This site on a putative transcriptional regulator from Vibrionaceae mixes oily side chains with lysines, glutamates and small hydroxyl groups, mostly on helices. A nanobody binding here has to cover the nonpolar patches without stranding the polar groups between them.

Target: MDFLKIAVLNNSGNVGKSMICERLLKPRIPNSEIIKIETINADGSNDEKISAKDTAEVRTRIDTSDICIIDVGASNIETFINSLSKMNDTVDDIDVFIIPTTPKPKQLTDTVNTLSSLKLLGVELDKIKIIMNMYDTDFSIEKQFSLLFSENSLNKLNLNNHDNQLTIPMTELFDLAAEAGLDYKEIVSDERDYKALIRATKDKDERAELSIKRTIKSLFIGFDNELDVCFEKLSKACGWSFDR

Starting nanobody: QVQLVESGGGLVQAGGSLRLACIASGRNVSRLDMAWFRQAPGKEREFVAAIFVEDDYTYYGESVKGRFTISRDNAKNTVYLQMNRLKPEDTAVYFCAANDPRLGFGVDYKDYDFWGQGTQVTVSS

Co-folded model of the target and the binder:
Amino acid sequence: MDFLKIAVLNNSGNVGKSMICERLLKPRIPNSEIIKIETINADGSNDEKISAKDTAEVRTRIDTSDICIIDVGASNIETFINSLSKMNDTVDDIDVFIIPTTPKPKQLTDTVNTLSSLKLLGVELDKIKIIMNMYDTDFSIEKQFSLLFSENSLNKLNLNNHDNQLTIPMTELFDLAAEAGLDYKEIVSDERDYKALIRATKDKDERAELSIKRTIKSLFIGFDNELDVCFEKLSKACGWSFDR
Amino acid sequence: QVQLVESGGGLVQAGGSLRLACIASGRNVSRLDMAWFRQAPGKEREFVAAIFVEDDYTYYGESVKGRFTISRDNAKNTVYLQMNRLKPEDTAVYFCAANDPRLGFGVDYKDYDFWGQGTQVTVSS
């Protein structure tokens, strides 16, 4: 793949959009970059940010990227869509619109609203992929995301077909790291053998912290395997082909 | 174990209003996702409205949005459905339903485990 433009958006926050951009897509799409669309200069992320209100800047950044993942903040969806509507052909330049969602009622209803906005913009349904995030493996997909399966406007997505069900299970990883005051990204990139470090450390408080880091890394490895499964299904659904 | 008892149904002229009540026993309505469904003769149960444990978020079926309001009174362990600007097509048996919020969200009657016996609402022209 020489060129690929992916937009990731939902009217709702807390749907796992950043995790999907940073951990599902970026590591698995060679030569890709993340472009963050913001209304306000908000965070200290290393990713390039542009204002959703600056129509020319949005287009230029997309046009100058060969392979990009466009991370649209929840508060910026309307502005981003409006910017695209002013530019006749920019909607067509985006190859896939990914809508992450969760089983929570508000986030599911905002998913339907996000879909409606994309349809009004003229986005074909075959360019739209829904990722059912934070799925509890103890219950069926159809039960947890029942609103999506009963919504008439989604019938053409054929979600009853297993090949169209893109799911990511819930994980304790992020909550555990946050509760411990730890940055999971630093832990997963740490090549040291935590088991060996624990055995070499006498102080029990230090050993407990290393044990938490070991647990976080183990949870990430398991979670990353689930992301591999989700990405293979997404790639097949989109017709993507990358070196593995 | 949850028991749900509906009341407030009856005959009303088109354009009128009714307030249905669903009194729960056995569990607190504050810890349950609560919903109203309705069923006209020969039809499947249709989702009307829900109020969820998370943030007391409310969700309405398209045919009743703007006319009906669902609410919860935790002190009386009761859920209400205020129905305004009633139409003949609102005629149905109205059912109160409940579900454990850990089991998922849906608008399908199969998503709800606990049911009342229903109350008849008839809207005359």

All structures and outcomes here were computed from predicted interfaces, and none was measured. Numbering runs sequentially along each chain.

The starting nanobody served as the first baseline. Its CDR2 residues Phe52, Glu54, Tyr57 and Tyr59 met the target between Lys104 and Thr109. In CDR3, Leu103 lay against target Phe139 and Lys143, while Phe105 reached target Pro105, Leu108 and Leu147.

## Design 1

R102D/V107L/Y112W was computed to be unfavorable. In the baseline, binder Arg102 grazed target Phe139, Val107 rested on target Leu147, and Tyr112 had no stable partner. The variant could not be placed confidently, so the charge reversal could not be separated from the two enlargements.

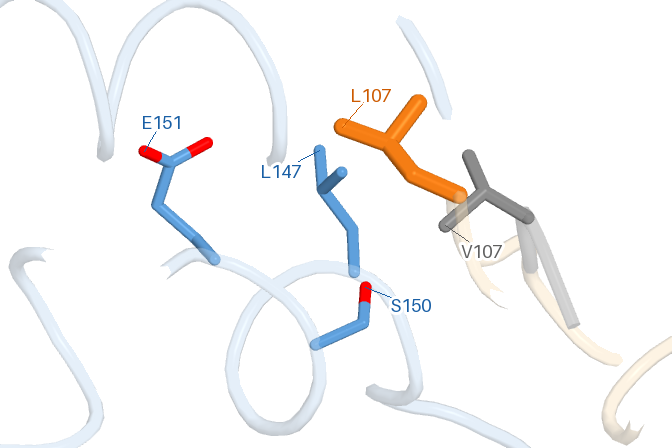
V107L near target Leu147, Ser150 and Glu151, with the old side chain gray, the new one orange and target residues blue. Dashes in these pictures mark polar contacts in a single prediction; the description keeps to bonds found in a majority of the models.

## Design 2

The predicted effect of F52L/Y59M/F105Q was strongly negative. It removed binder rings that had covered target Pro105, Leu108, Thr109 and Leu147, and no reliable pose emerged. Polar glutamine plausibly suited that oily surface poorly, although the CDR2 edits may also have contributed.

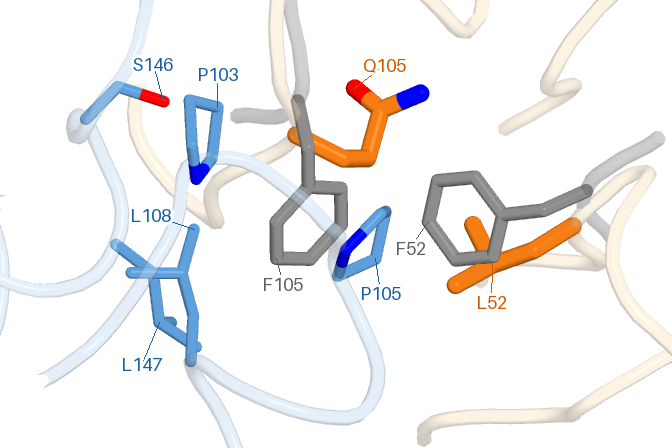
F105Q and F52L with target Pro103, Pro105, Leu108, Ser146 and Leu147.

## Design 3

F52T/G104P was computed to be about neutral, and the baseline stayed. Binder Thr52 kept only a faint contact with target Pro105, whereas Pro104 settled against target Phe139, Lys143 and Gln144, more contact than glycine had made. The binder also lost its contacts from Tyr59 to Thr109, Phe105 to Leu108 and Asp111 to Ser146. Gains and losses may have cancelled.

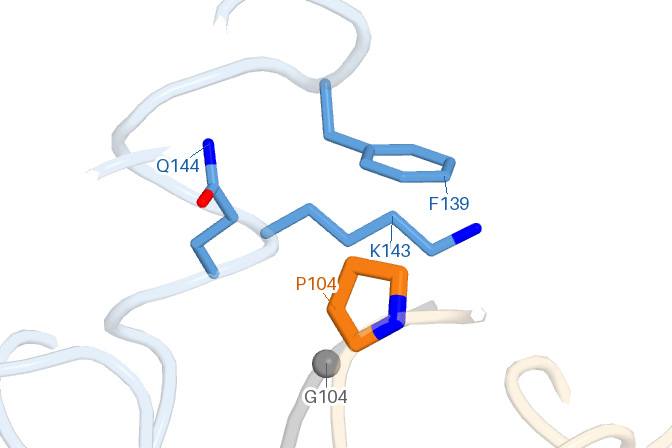
G104P beside target Phe139, Lys143 and Gln144.

## Design 4

G106L/D108T was expected to hurt. Both original CDR3 residues brushed target Ser146, and Gly106 also skimmed target Leu147. Leucine may have crowded the loop or restricted a backbone that needed glycine's freedom, but the pose was too uncertain to tell.

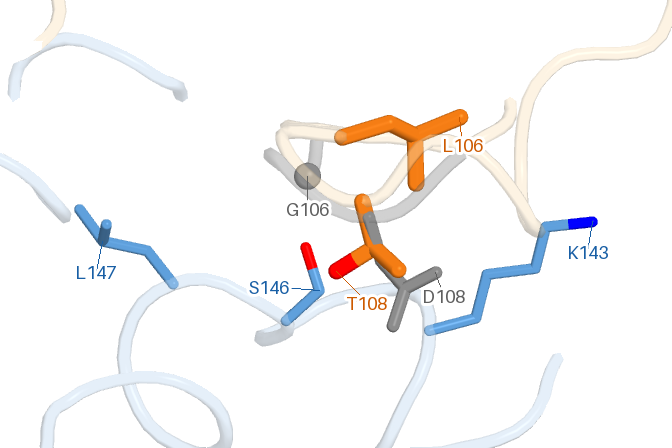
G106L and D108T near target Lys143, Ser146 and Leu147.

## Design 5

F52L/Y57I/F105D came out as highly unfavorable in the computation, with no dependable pose. All three original binder rings had touched target Pro105, and Tyr57 had hydrogen-bonded to target Thr109, which isoleucine's side chain cannot do. Putting aspartate near target Leu108 and Leu147 probably added the cost of shielding a charge from water.

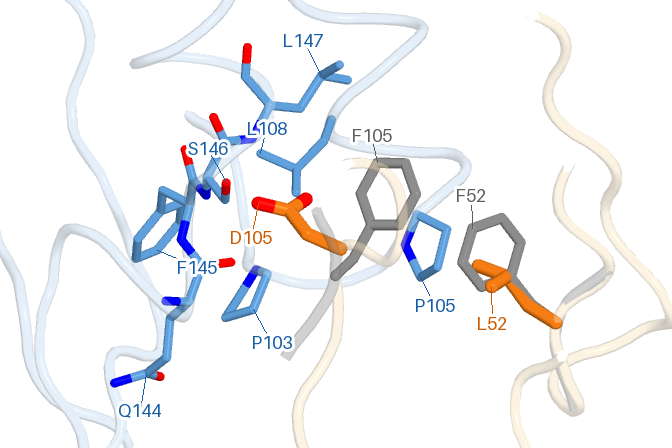
F105D and F52L, laid onto the earlier pose, with target Pro103, Pro105, Leu108 and Gln144 through Leu147.

## Design 6

For Y57F/F105E/D111R, the predicted effect was very negative. Binder position 57 lost the hydroxyl available to target Thr109, position 105 offered an acid to nonpolar residues, and arginine replaced the aspartate bonded to target Ser146. Any of these could have mattered, and the complex was not modelled with confidence.

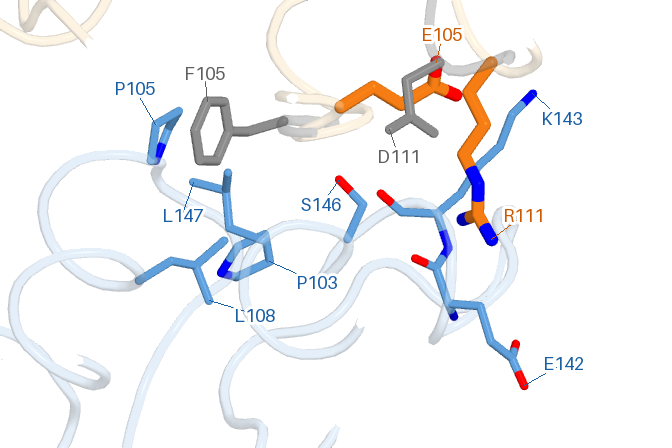
F105E and D111R with target Pro103, Pro105, Leu108, Glu142, Lys143, Ser146 and Leu147.

## Design 7

D111Y/Y112W was computed to be favorable and became the baseline. Binder Tyr111 traded aspartate's hydrogen bond with target Ser146 for packing against Ser146 and Lys143, while binder Phe105 let go of target Leu108. A ring can lie along lysine's hydrocarbon stem, which may explain the gain. Trp112, like its predecessor, had no lasting target contact, though an indirect contribution remained possible.

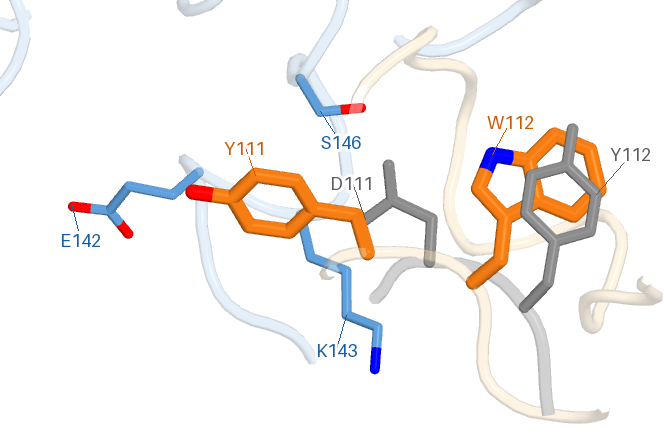
D111Y and Y112W near target Glu142, Lys143 and Ser146.

## Design 8

G104L/Y111F was expected to hurt badly. Binder Phe111 retained tyrosine's packing, and Leu104 reached target Lys143, where glycine had only grazed Pro103 and Gln144. However, Lys143 lost its packing with binder Leu103 and its salt bridge with binder Asp113, and the backbone bond from binder Phe105 to target Leu147 disappeared. Leucine may have displaced its neighbors, though the missing hydroxyl was not tested alone.

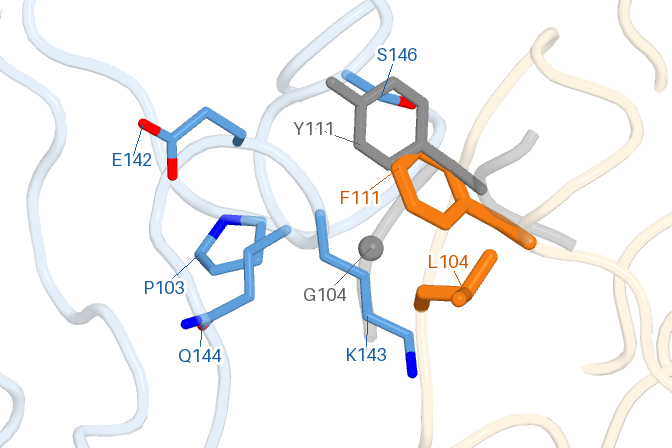
Y111F and G104L with target Pro103, Glu142, Lys143, Gln144 and Ser146.

## Design 9

F105L/G106R had a large negative predicted effect and gave no trustworthy pose. In the baseline, binder Phe105 covered target Pro105, Thr109 and Leu147, and the backbones of both edited residues hydrogen-bonded to target Ser146. Keeping position 105 nonpolar was not enough here: perhaps leucine was too small, or arginine disturbed the close backbone approach.

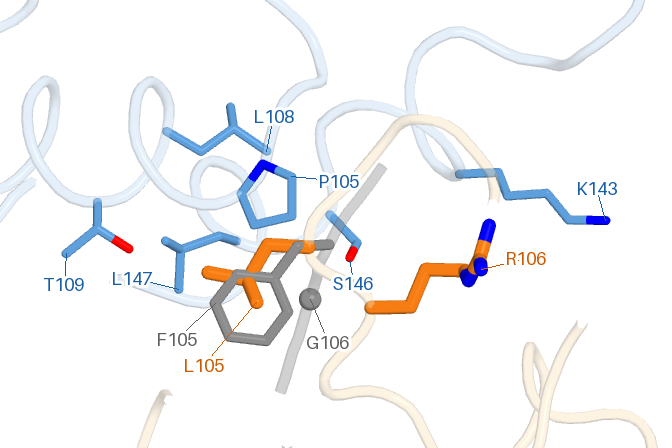
F105L and G106R with target Pro105, Leu108, Thr109, Lys143, Ser146 and Leu147.

## Design 10

The computation found L103Y/G104N strongly unfavorable. Binder Tyr103 kept leucine's contact with target Phe139 but not with Lys143, and Asn104 found no steady partner. Binder Phe105 gained target Gln144 while losing both its packing and its backbone bond with Leu147, suggesting that the loop sat less well on the helix.

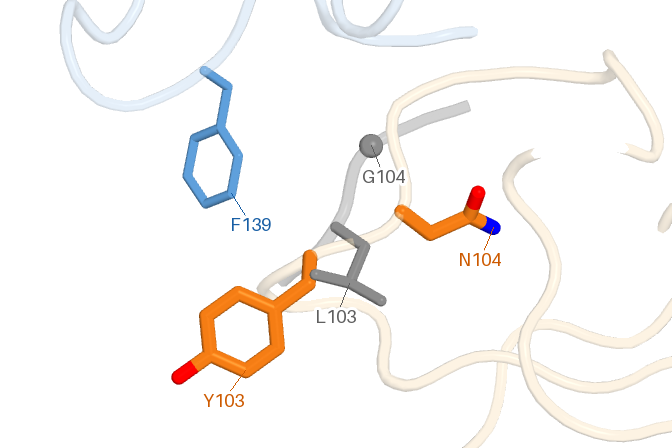
L103Y and G104N near target Phe139, with the old binder laid onto the new pose.

## Design 11

Y57D/G104I was expected to hurt considerably, and its placement was unresolved. Binder Tyr57 had spanned target Pro105, Lys106 and Thr109, hydrogen-bonding to the last. Aspartate could offer the lysine a charge but not replace that broad surface. Branched isoleucine may also have fitted poorly where binder Gly104 approached target Pro103 and Gln144.

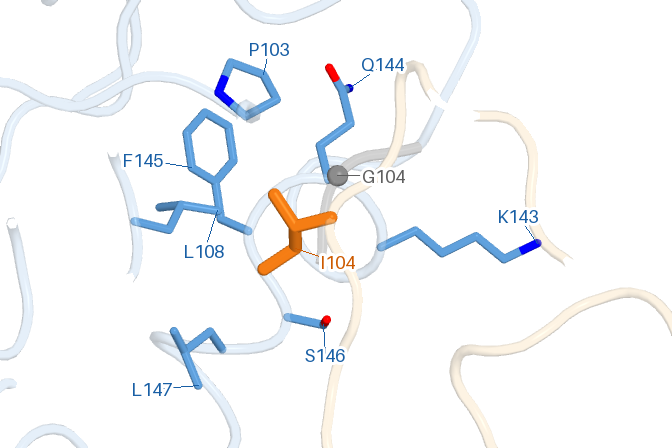
G104I with target Pro103, Leu108 and Lys143 through Leu147.

## Design 12

The predicted effect of F52H/L103F/V107L was positive, making it the new baseline. Binder His52 kept a ring on target Pro105, and Phe103 preserved leucine's contacts with target Phe139 and Lys143. Where valine had only brushed target Leu147 and Ser150, Leu107 packed against both and bonded to Ser150 through its backbone.

Binder Gly104 gained backbone bonds to target Lys143 and Ser146, and binder Tyr59 reached Leu147. These gains apparently outweighed losing the salt bridge from binder Glu54 to target Lys104 and the Phe105 backbone bond to Leu147. No edit was isolated, but V107L had also appeared in design 1, so it was not ruled out by that result.

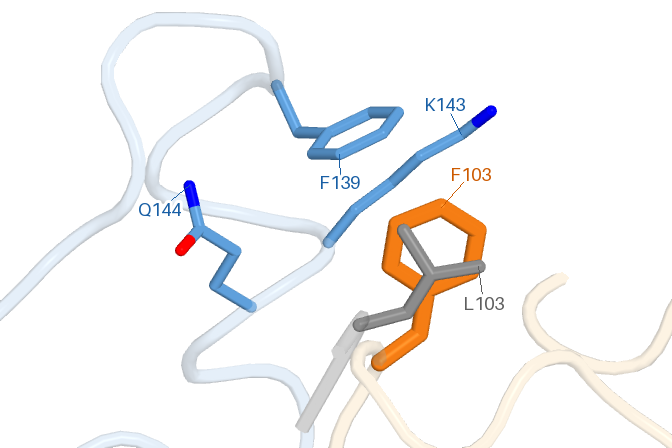
L103F beside target Phe139, Lys143 and Gln144.

## Design 13

H52I/F103Y/K110P was computed to be very unfavorable, leaving no credible pose. It removed the binder's ring at 52 from target Pro105, added a hydroxyl to the ring against target Phe139 and Lys143, and eliminated binder Lys110's salt bridge with target Glu142. Tyr103 had now appeared in two poor designs, though never alone.

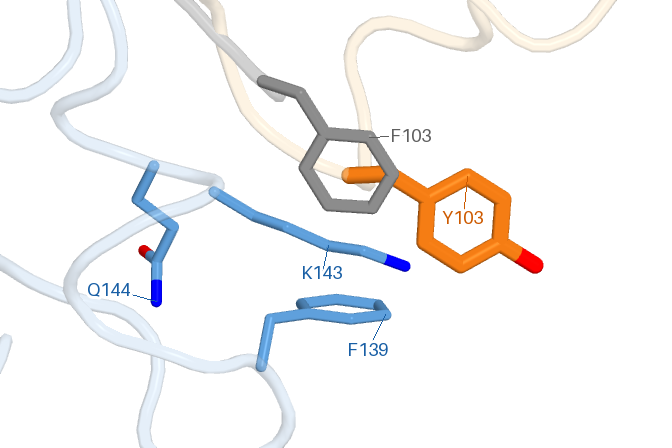
F103Y, laid onto the earlier pose, with target Phe139, Lys143 and Gln144.

## Design 14

Y57L/R102H/G106V had a sharply negative predicted effect, and the pose shifted. Binder Leu57 kept target Pro105 and Lys106 but lost Thr109, as did Tyr59 lose its hold on that threonine. His102 gave up arginine's contact with target Phe139, and Val106 packed against target Ser146 in place of glycine's backbone bond. Binder Gly104 exchanged its backbone bonds to target Lys143 and Gln144 for one to Pro103. New contacts, including a hydrogen bond from binder Tyr59 to target Glu151, apparently did not compensate.

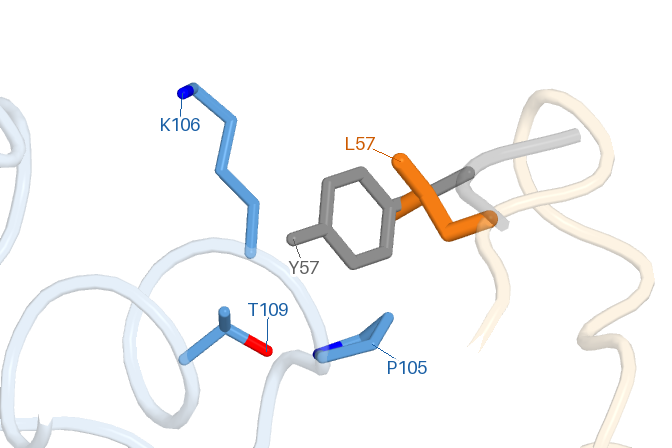
Y57L with target Pro105, Lys106 and Thr109.

## The resulting binder

Design 12 was the best overall, carrying F52H/L103F/V107L/D111Y/Y112W. It was computed to be far more favorable than the start, with a moderately confident interface.

Final nanobody: QVQLVESGGGLVQAGGSLRLACIASGRNVSRLDMAWFRQAPGKEREFVAAIHVEDDYTYYGESVKGRFTISRDNAKNTVYLQMNRLKPEDTAVYFCAANDPRFGFGLDYKYWDFWGQGTQVTVSS

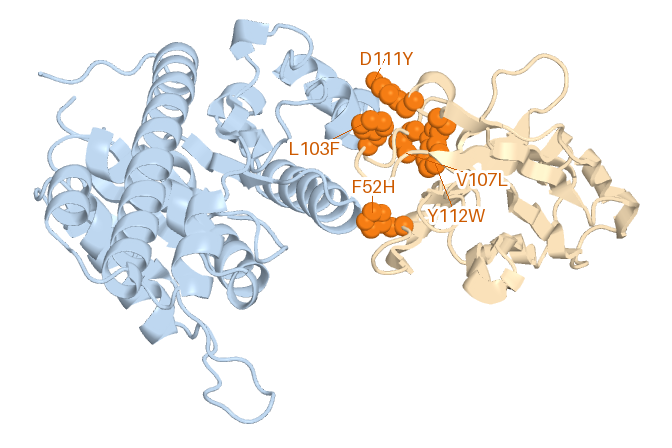
The whole final complex, with the target pale blue, the binder pale orange and side chains differing from the start as orange spheres.

## What the target wants

The predictions favored rings over target Pro105, supplied by binder His52, Tyr57 and Phe105, with Tyr57 also hydrogen-bonding to Thr109. Binder Tyr59 and Leu107 covered target Leu147, while Arg102 and a nonpolar Phe103 met Phe139. Target Glu142 took a salt bridge from binder Lys110 and a hydrogen bond from Tyr111, whose ring also lay against Ser146.

They also favored glycine at binder 104 and 106, letting the backbone bond to the target helix around Lys143 and Ser146. Proline at 104 was tolerated in one earlier combination. The predictions argued against other bulk at these two positions, polar or acidic residues at 105, replacing Tyr57, and probably tyrosine at 103. Because every design combined edits, each preference remained an inference.